Researcher: A tyrosine near the target's C terminus stands out at this site, set among acidic residues. The target is peptide deformylase from Bacteroidota, and the design is a 71-residue minibinder.

Target sequence: MAVLEVIKMGNPLLRKVSEAVDIDEIKSDDFQGFVDDLIATMRNKSGVGIAAPQVGVLKRVFTMEAKKNERYPDKKSFPLSVVINPRIETLSDEMVDSWEGCLSIPGIRGRLKRYKTVKLSGYDIKGNRFEKVLDDFSAIVAQHELDHLNGVLLIDRMPSMETLSFQEEYDTYWNV

Starting binder: SYWEELFRPYYNDPAGAYARAKQLQRQVLAALAAGDTARERRLAQESRQLRRTVKAHGLDLSKDPNGQYNF

Backbone model:
């Protein structure tokens, strides 16, 4: 289990469309080992999500996880999910503002809109098909990670560059 | 240092540190809205120093409240 190097915006691999994972490949030792490394990388970098292209691997897989925090009495936690060949279906037109950062765009934040409620489907790490409805924070994270698989970065979704901020400025003026 | 003394109560109080950071941010925004430049600069400095000081003692308030802040 290894922490992988995260590539940064400007690397052309982040703009490629990732290839579907062969379902028969999911249970292979190599793919299982890669997913273990991807999870370890997400956790080491303190991310709530990571997509395979962010470590230079152009496969349609991402992971997401938000651990409970005592400072947050609200519902901003969700268990680890490995999502292979994901699809997202929006379940309403309602959108919410999201202040997002990205491991591939270190030290920068931007405000954009995401769909509030989506249905996420794909295959899990056991090779089983699943579907689930995501709301608010988990819906935002899933949409962000799927965008990576399509070569889309958060900056592409910003309605203007006005809110593009270095981390310390975000923390001072925007981080509510 | 002055900041280390001032913020020592927060080193082992993550919820209190987070609450203080949010309070300082609201005060910065209020000073900006009032056009009180001197007050804004002082509050913004205190806000930055709170985050830097507690980070030096193992508490990174720049992360999402779950301790994970990148998507």
């Amino acid at each position: 289990m290894a922490v992988l190097e995260v590539i940064k915006m400007g690397n052309p691999l982040l703009r490629k469309v990732s290839e579907a994972v062969d379902i028969d490949e999911i249970k292979s030792d190599d793919f299982q080992g890669f997913v273990d490394d991807l999870i370890a990388t997400m956790r080491n970098k303190s991310g709530v999500g990571i997509a395979a292209p962010q470590v230079g691997v152009l496969k349609r897989v991402f992971t997401m996880e938000a651990k409970k925090n005592e400072r947050y009495p609200d519902k901003k936690s969700f268990p680890l999910s490995v999502v292979i060949n994901p699809r997202i279906e929006t379940l309403s037109d309602e959108m919410v503002d999201s202040w997002e950062g990205c491991l591939s765009i270190p030290g920068i934040r931007g405000r954009l809109k995401r769909y509030k409620t989506v249905k996420l489907s794909g295959y899990d790490i056991k090779g089983n098909r699943f579907e689930k409805v995501l709301d608010d924070f988990s819906a935002i994270v899933a949409q962000h990670e799927l965008d990576h698989l399509n070569g889309v970065l958060l900056i592409d979704r910003m309605p203007s560059m006005e809110t593009l901020s270095f981390q310390e400025e975000y923390d001072t003026y925007w981080n509510v | 240092s002055y900041w280390e003394e001032l913020f020592r109560p927060y080193y082992n109080d993550p919820a209190g540190a987070y609450a203080r950071a949010k309070q300082l941010q609201r005060q910065v925004l209020a000073a900006l809205a009032a056009g009180d430049t001197a007050r804004e600069r002082r509050l913004a400095q205190e806000s930055r120093q709170l985050r830097r000081t507690v980070k030096a003692h193992g508490l990174d308030l720049s992360k999402d409240p779950n301790g994970q802040y990148n998507f």

How do they meet?

Modeller: The binder's second and third helices gather around that tyrosine, Y173, while its tail ends with F71 in a largely hydrophobic target pocket. Every structure and every effect on binding here is computed, not measured.

Researcher: Does V28A with Y69F damage binding?

Modeller: It does; predicted binding suffers. Binder V28 rested against target Y173, and the binder's Y69 backbone hydrogen-bonded to target R109. The variant cannot be placed reliably, and neither mutation can be blamed alone. The starting design stays.

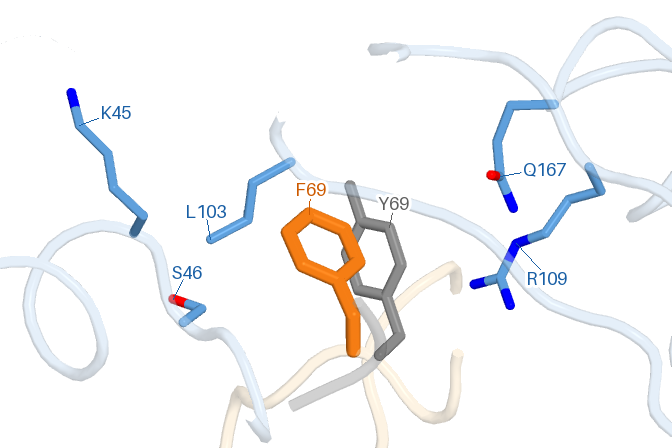
Binder Y69F near target S46, L103 and R109, with the old side chain gray, the new one orange and target residues blue. Dashes in these pictures mark polar contacts in a single prediction; the text goes by what most predictions agree on, which may be fewer bonds.

Researcher: Is Q25F with D64T a stronger binder or a weaker one?

Modeller: Weaker, as modelled, so both are dropped. Binder Q25 hydrogen-bonded to the backbone of target N175 and V176, which a phenylalanine side chain cannot do, while binder D64 only grazed target Y72. Without a dependable pose, the cause remains open.

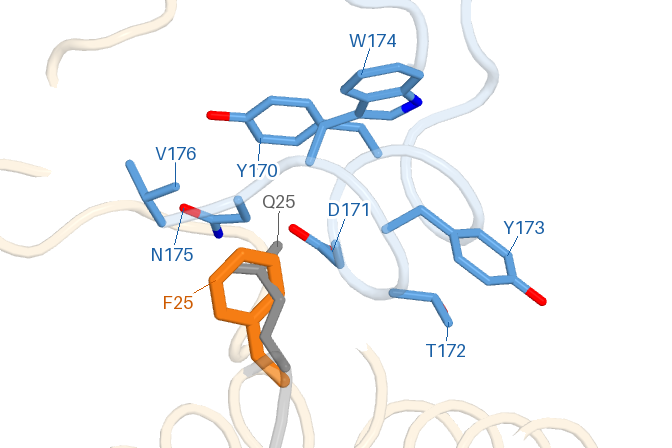
Binder Q25F beside target residues Y170 through V176.

Researcher: True or false: R48K binds less tightly than the best design so far.

Modeller: False; it is predicted to bind more tightly, and is kept. In the binder's third helix, arginine merely brushed target E168 and T172. Lysine lies against target E168 and forms a salt bridge with E169, so the shorter cation may fit this acidic patch better. Binder R51 and D64 also gain salt bridges to target D171 and K75, respectively.

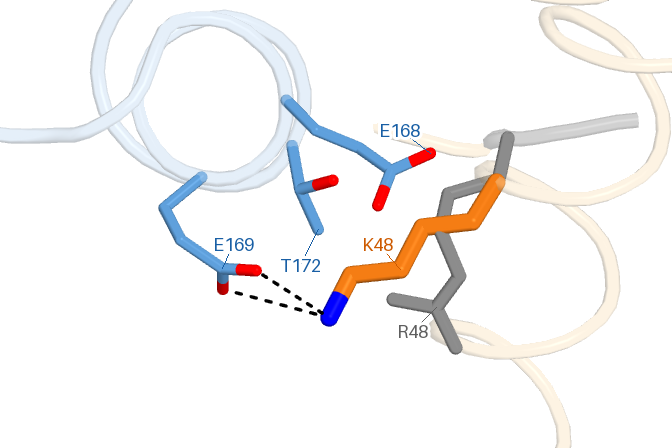
Binder R48K with target E168, E169 and T172.

Researcher: Would ordering E40F give me a better binder?

Modeller: No, a worse one is expected, so glutamate stays. Binder E40, in the third helix, both packs against target Y173 and hydrogen-bonds to it. Phenylalanine keeps only the packing, suggesting that the polar contact matters. Binder D64 also loses its salt bridge.

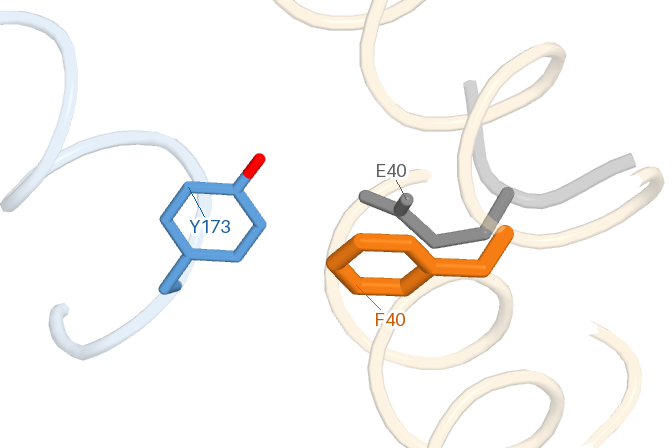
Binder E40F with target Y173.

Researcher: Does F71N bind more or less avidly?

Modeller: About equally, by prediction, so it is not adopted. Binder F71 nestles among target V48, E100, F137, I140, V141 and H144, of which asparagine retains just V48. The contacts don't explain why giving up that packing costs so little.

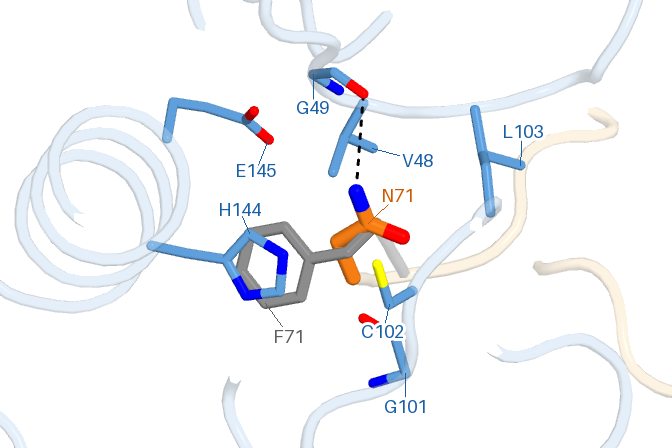
Binder F71N near target V48, G101 and H144.

Researcher: Does S62K with F71A harm binding?

Modeller: Yes, computed binding weakens, and neither is kept. Lysine at binder 62 still touches target Q167 but lacks serine's hydrogen bond to target D171. Alanine gives up most of the ring's pocket contacts, though its backbone bonds to target Q54, G101, L103 and H144. Either mutation could be responsible.

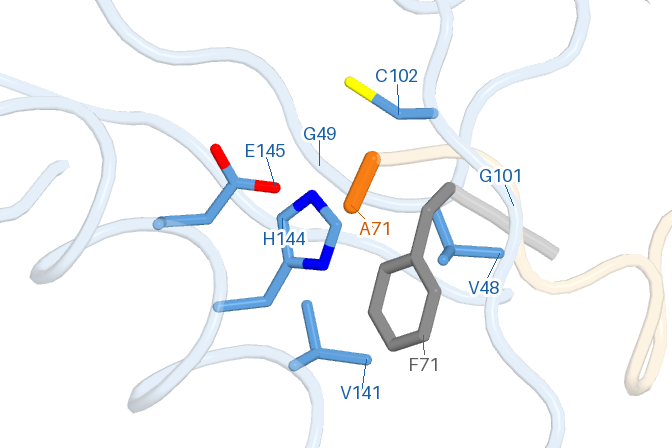
Binder F71A near target G49, G101 and H144.

Researcher: Which describes E40L with Y69Q, stronger or weaker?

Modeller: Weaker in the prediction, so both are discarded. Leucine hardly reaches target Y173 and cannot hydrogen-bond to it. Binder position 69 leaves target S46 to lie against target V48 and F137, with a backbone bond to R109. This round cannot separate the two effects.

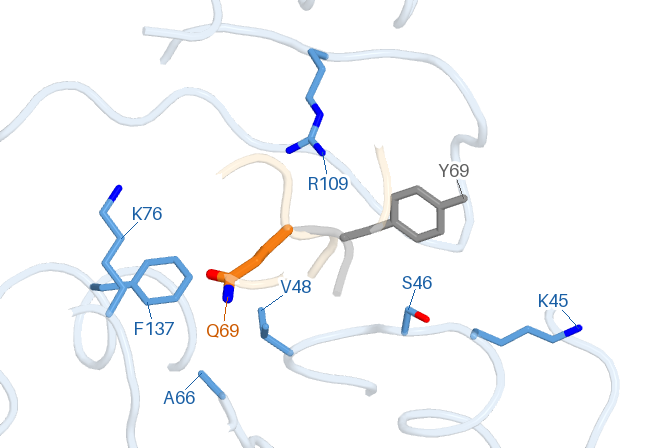
Binder Y69Q near target S46, V48, R109 and F137.

Researcher: True or false: E40V loosens binding.

Modeller: True, as modelled, and it is set aside. Short, nonpolar valine loses glutamate's hydrogen bond and only skims target Y173. A new contact between binder P65 and target N69 apparently does not compensate.

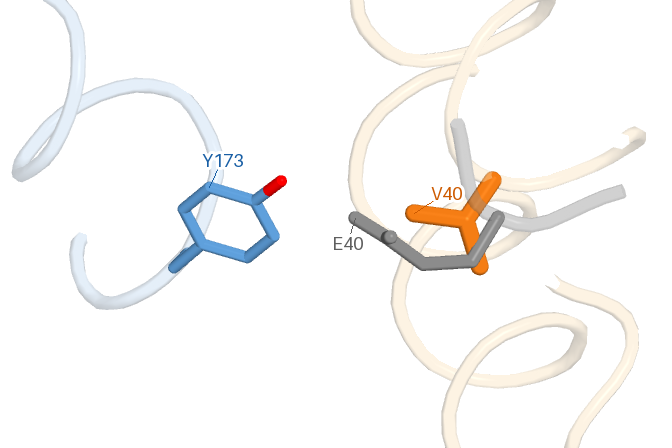
Binder E40V with target Y173.

Researcher: Would E40L alone give me a better binder?

Modeller: No, its predicted binding is worse, so E40 remains. The hydrogen bond and close packing with target Y173 disappear while other contacts hold. That points to a local loss: a hydrophobic side chain is not automatically a good partner for tyrosine.

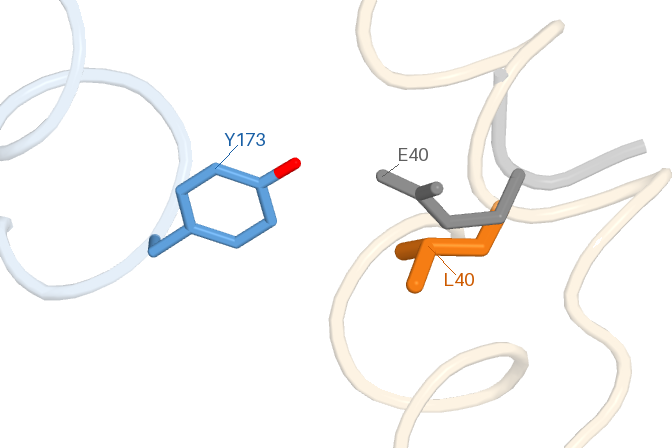
Binder E40L with target Y173.

Researcher: Is binding more or less avid with A44I and N70Y?

Modeller: Less avid, by computation; neither carries forward. Isoleucine, like alanine, scarcely meets target T172 and Y173. At binder 70, tyrosine trades a backbone bond to target R109 for bonds to the backbone of target S46, V48 and G107, and packs along G101 to L103. Meanwhile binder E40 loses its hold on target Y173, which may outweigh those gains.

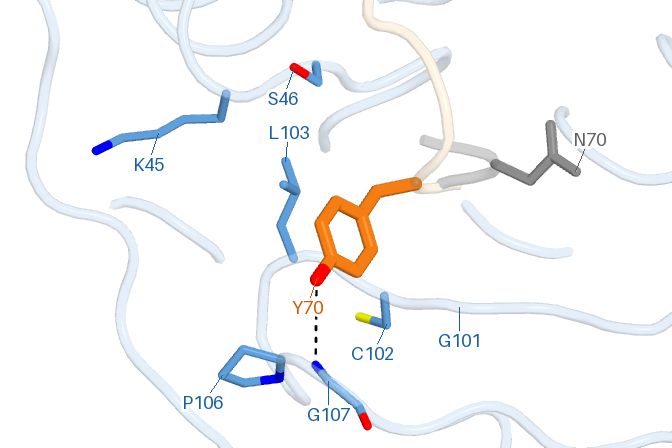
Binder N70Y near target S46, G101, L103 and G107.

Researcher: Does K48Y with Q68L damage binding?

Modeller: It does; predicted binding suffers badly, and both are rejected. Tyrosine cannot make binder K48's salt bridge to target E169. Leucine lacks the amide of binder Q68, which hydrogen-bonded to the backbone of target G47, E65 and K67. Either loss could matter, but there is no trustworthy pose to inspect.

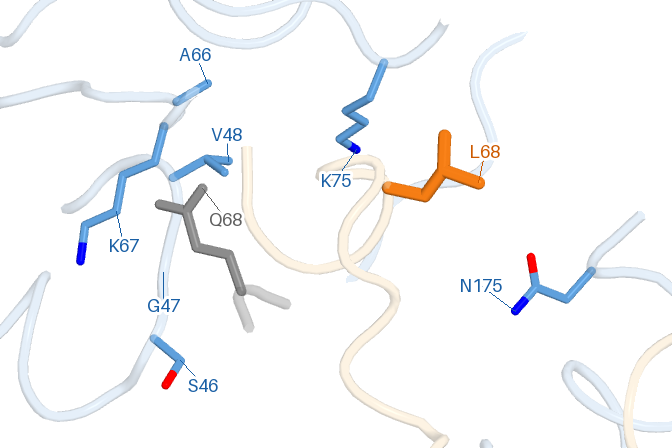
Binder Q68L, with the variant laid onto the earlier design's pose, near target G47, V48 and K67.

Researcher: Is Q23E with N70E stronger or weaker than the best design so far?

Modeller: Far stronger in the prediction, and both carry forward. Binder position 23 has no consistent target contact before or after. At binder 70, the backbone bond to target R109 gives way to packing and a hydrogen bond with target Y72, plus a salt bridge to target K75, which binder D64 relinquishes. Binder Y18 and K63 also gain contacts with target R71. A carboxylate plausibly suits that tyrosine and lysine, but neither mutation appears alone, so the credit belongs to the pair.

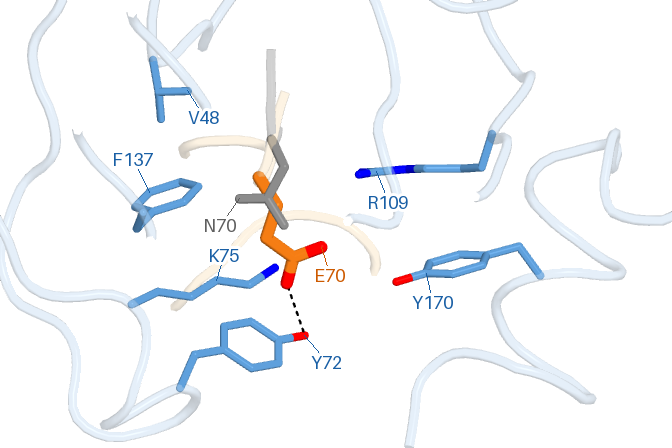
Binder N70E near target Y72, K75 and R109.

Researcher: True or false: adding P65Q makes it bind less tightly.

Modeller: True, by prediction, so proline stays. Binder P65 sits against target N69 and R71, whereas glutamine only brushes that loop, and binder E70 stops packing against target Y72. Proline's restricted backbone may help hold the tail in shape.

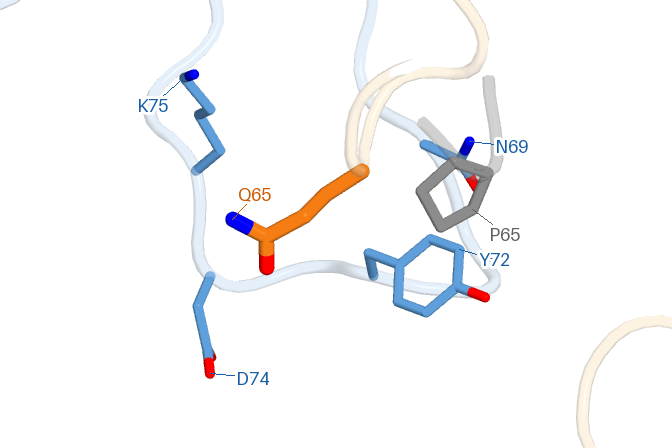
Binder P65Q, with the old binder laid onto the new pose, near target N69, Y72 and K75.

Researcher: Would ordering Q25V improve on what I have?

Modeller: No, a far worse binder is expected, and Q25 is retained. From the binder's second helix, glutamine hydrogen-bonds to the backbone of target D171 and N175. Valine packs against target T172, Y173, N175 and V176 without those bonds, and binder L29 loses target Y173. Extra packing seems a poor substitute for satisfying polar backbone groups.

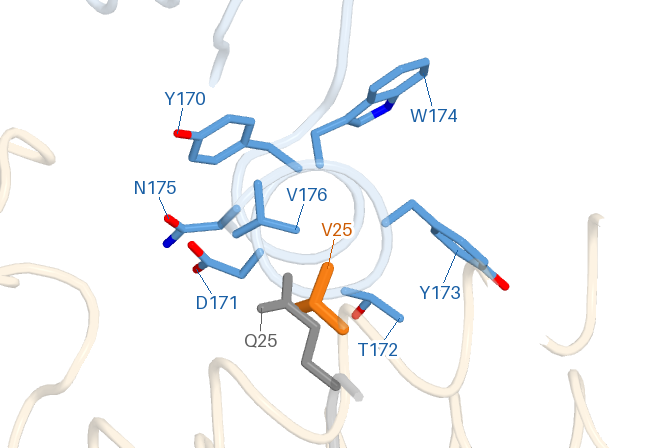
Binder Q25V beside target residues Y170 through V176.

Researcher: Does F71V bind more or less avidly?

Modeller: Far less avidly, as modelled, so F71 stays. Valine still touches target V48, E100, V141 and H144 and adds a backbone bond to R109, but misses F137 and I140. Lost packing alone is an inadequate explanation, since asparagine lost more and was tolerated in an earlier design. Here binder Y18 and K63 also lose their contacts with target R71, which may contribute.

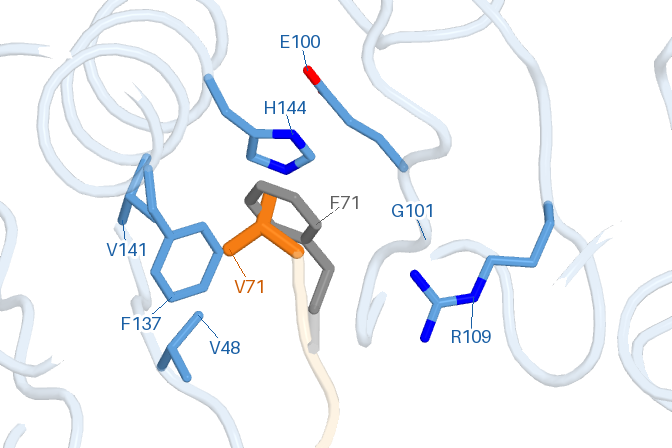
Binder F71V near target V48, F137, V141 and H144.

Researcher: Does E40R hurt binding?

Modeller: Yes, computed binding falls sharply, and it is not kept. Arginine still hydrogen-bonds to target Y173 but lacks glutamate's packing, so a hydrogen bond alone seems insufficient. Charge reversal in an arginine-rich binder helix may also matter; the contacts don't account for so large a drop.

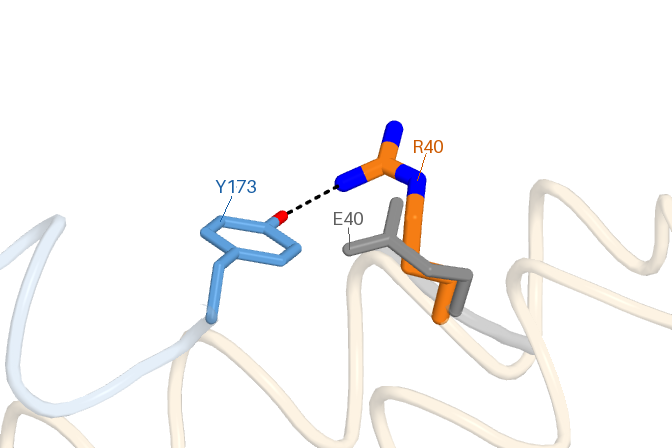
Binder E40R with target Y173.

Researcher: Is P65E a stronger binder or a weaker one?

Modeller: Weaker, by prediction, so proline again remains. Its packing against target N69 and R71 becomes glancing contact, and binder E70 no longer packs against target Y72. Neutral glutamine behaved similarly, which suggests that losing proline matters more than adding charge.

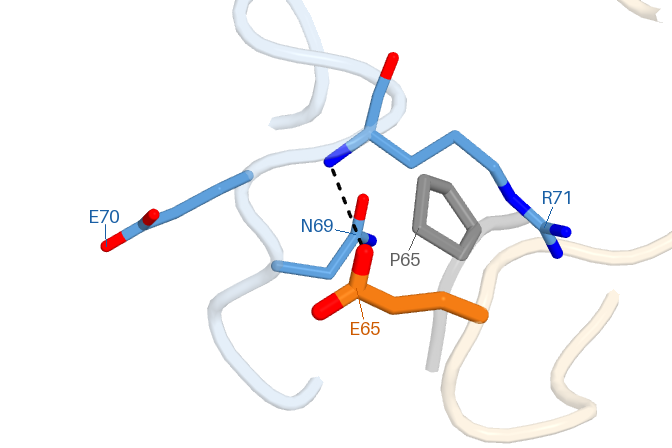
Binder P65E with target N69, E70 and R71.

Researcher: True or false: Q68V binds less tightly than the best design so far.

Modeller: True; it is predicted to bind far less tightly, and is dropped. Glutamine's bonds to the backbone of target G47, E65 and K67 vanish, the pose shifts, and valine settles against target R109 and Y170. Binder K63 also lets go of target S46. The amide probably helps fix the tail's position.

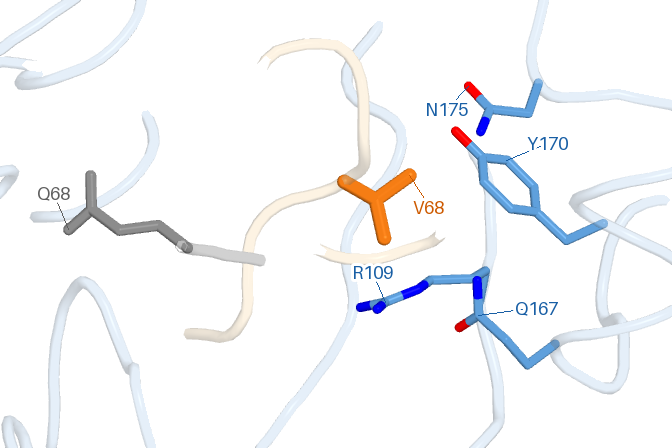
Binder Q68V, with the old binder laid onto the new pose, near target R109 and Y170.

Researcher: Which design comes out best overall?

Modeller: The one carrying Q23E, R48K and N70E. Its interface is modelled with confidence, and its predicted binding is far better than the starting design's.

Final binder: SYWEELFRPYYNDPAGAYARAKELQRQVLAALAAGDTARERRLAQESKQLRRTVKAHGLDLSKDPNGQYEF

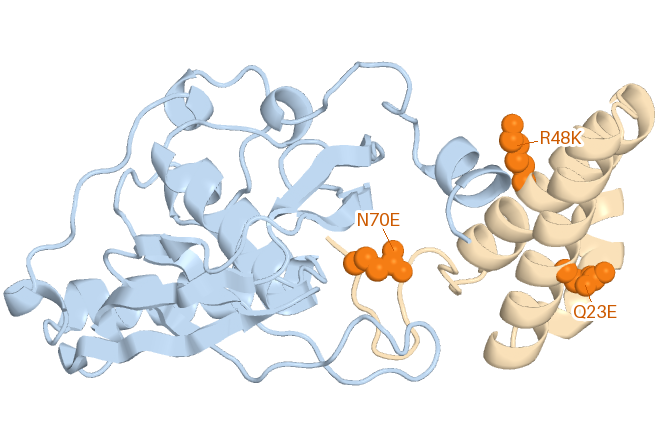
The whole final complex, with the target pale blue, the binder pale orange and side chains that differ from the start as orange spheres.

Researcher: What does this target want from a binder?

Modeller: Along the target's C-terminal stretch, the predictions favor well-placed polar side chains. Binder 25 does best as glutamine, bonding to the target backbone. Binder 40 does best as glutamate, the only residue tried there that both packs against and hydrogen-bonds to target Y173, which binder V28 and L29 also touch. Lysine is preferred to arginine at binder 48, joining binder R51 and R52 opposite the acidic target residues E168, E169 and D171.

In the binder's tail, they favor proline at 65 against the target loop, glutamine at 68 for backbone hydrogen bonds, and glutamate at 70 facing target Y72 and K75, though that gain is seen only alongside Q23E. Phenylalanine is a reasonable choice at binder 71, where asparagine was tolerated in an earlier design and valine was very costly in a later one.

The predictions argue against replacing that proline, reversing the charge at binder 40, or trading the hydrogen-bonding side chains at binder 25, 40 and 68 for hydrophobic ones, even where the replacement touches more of the target.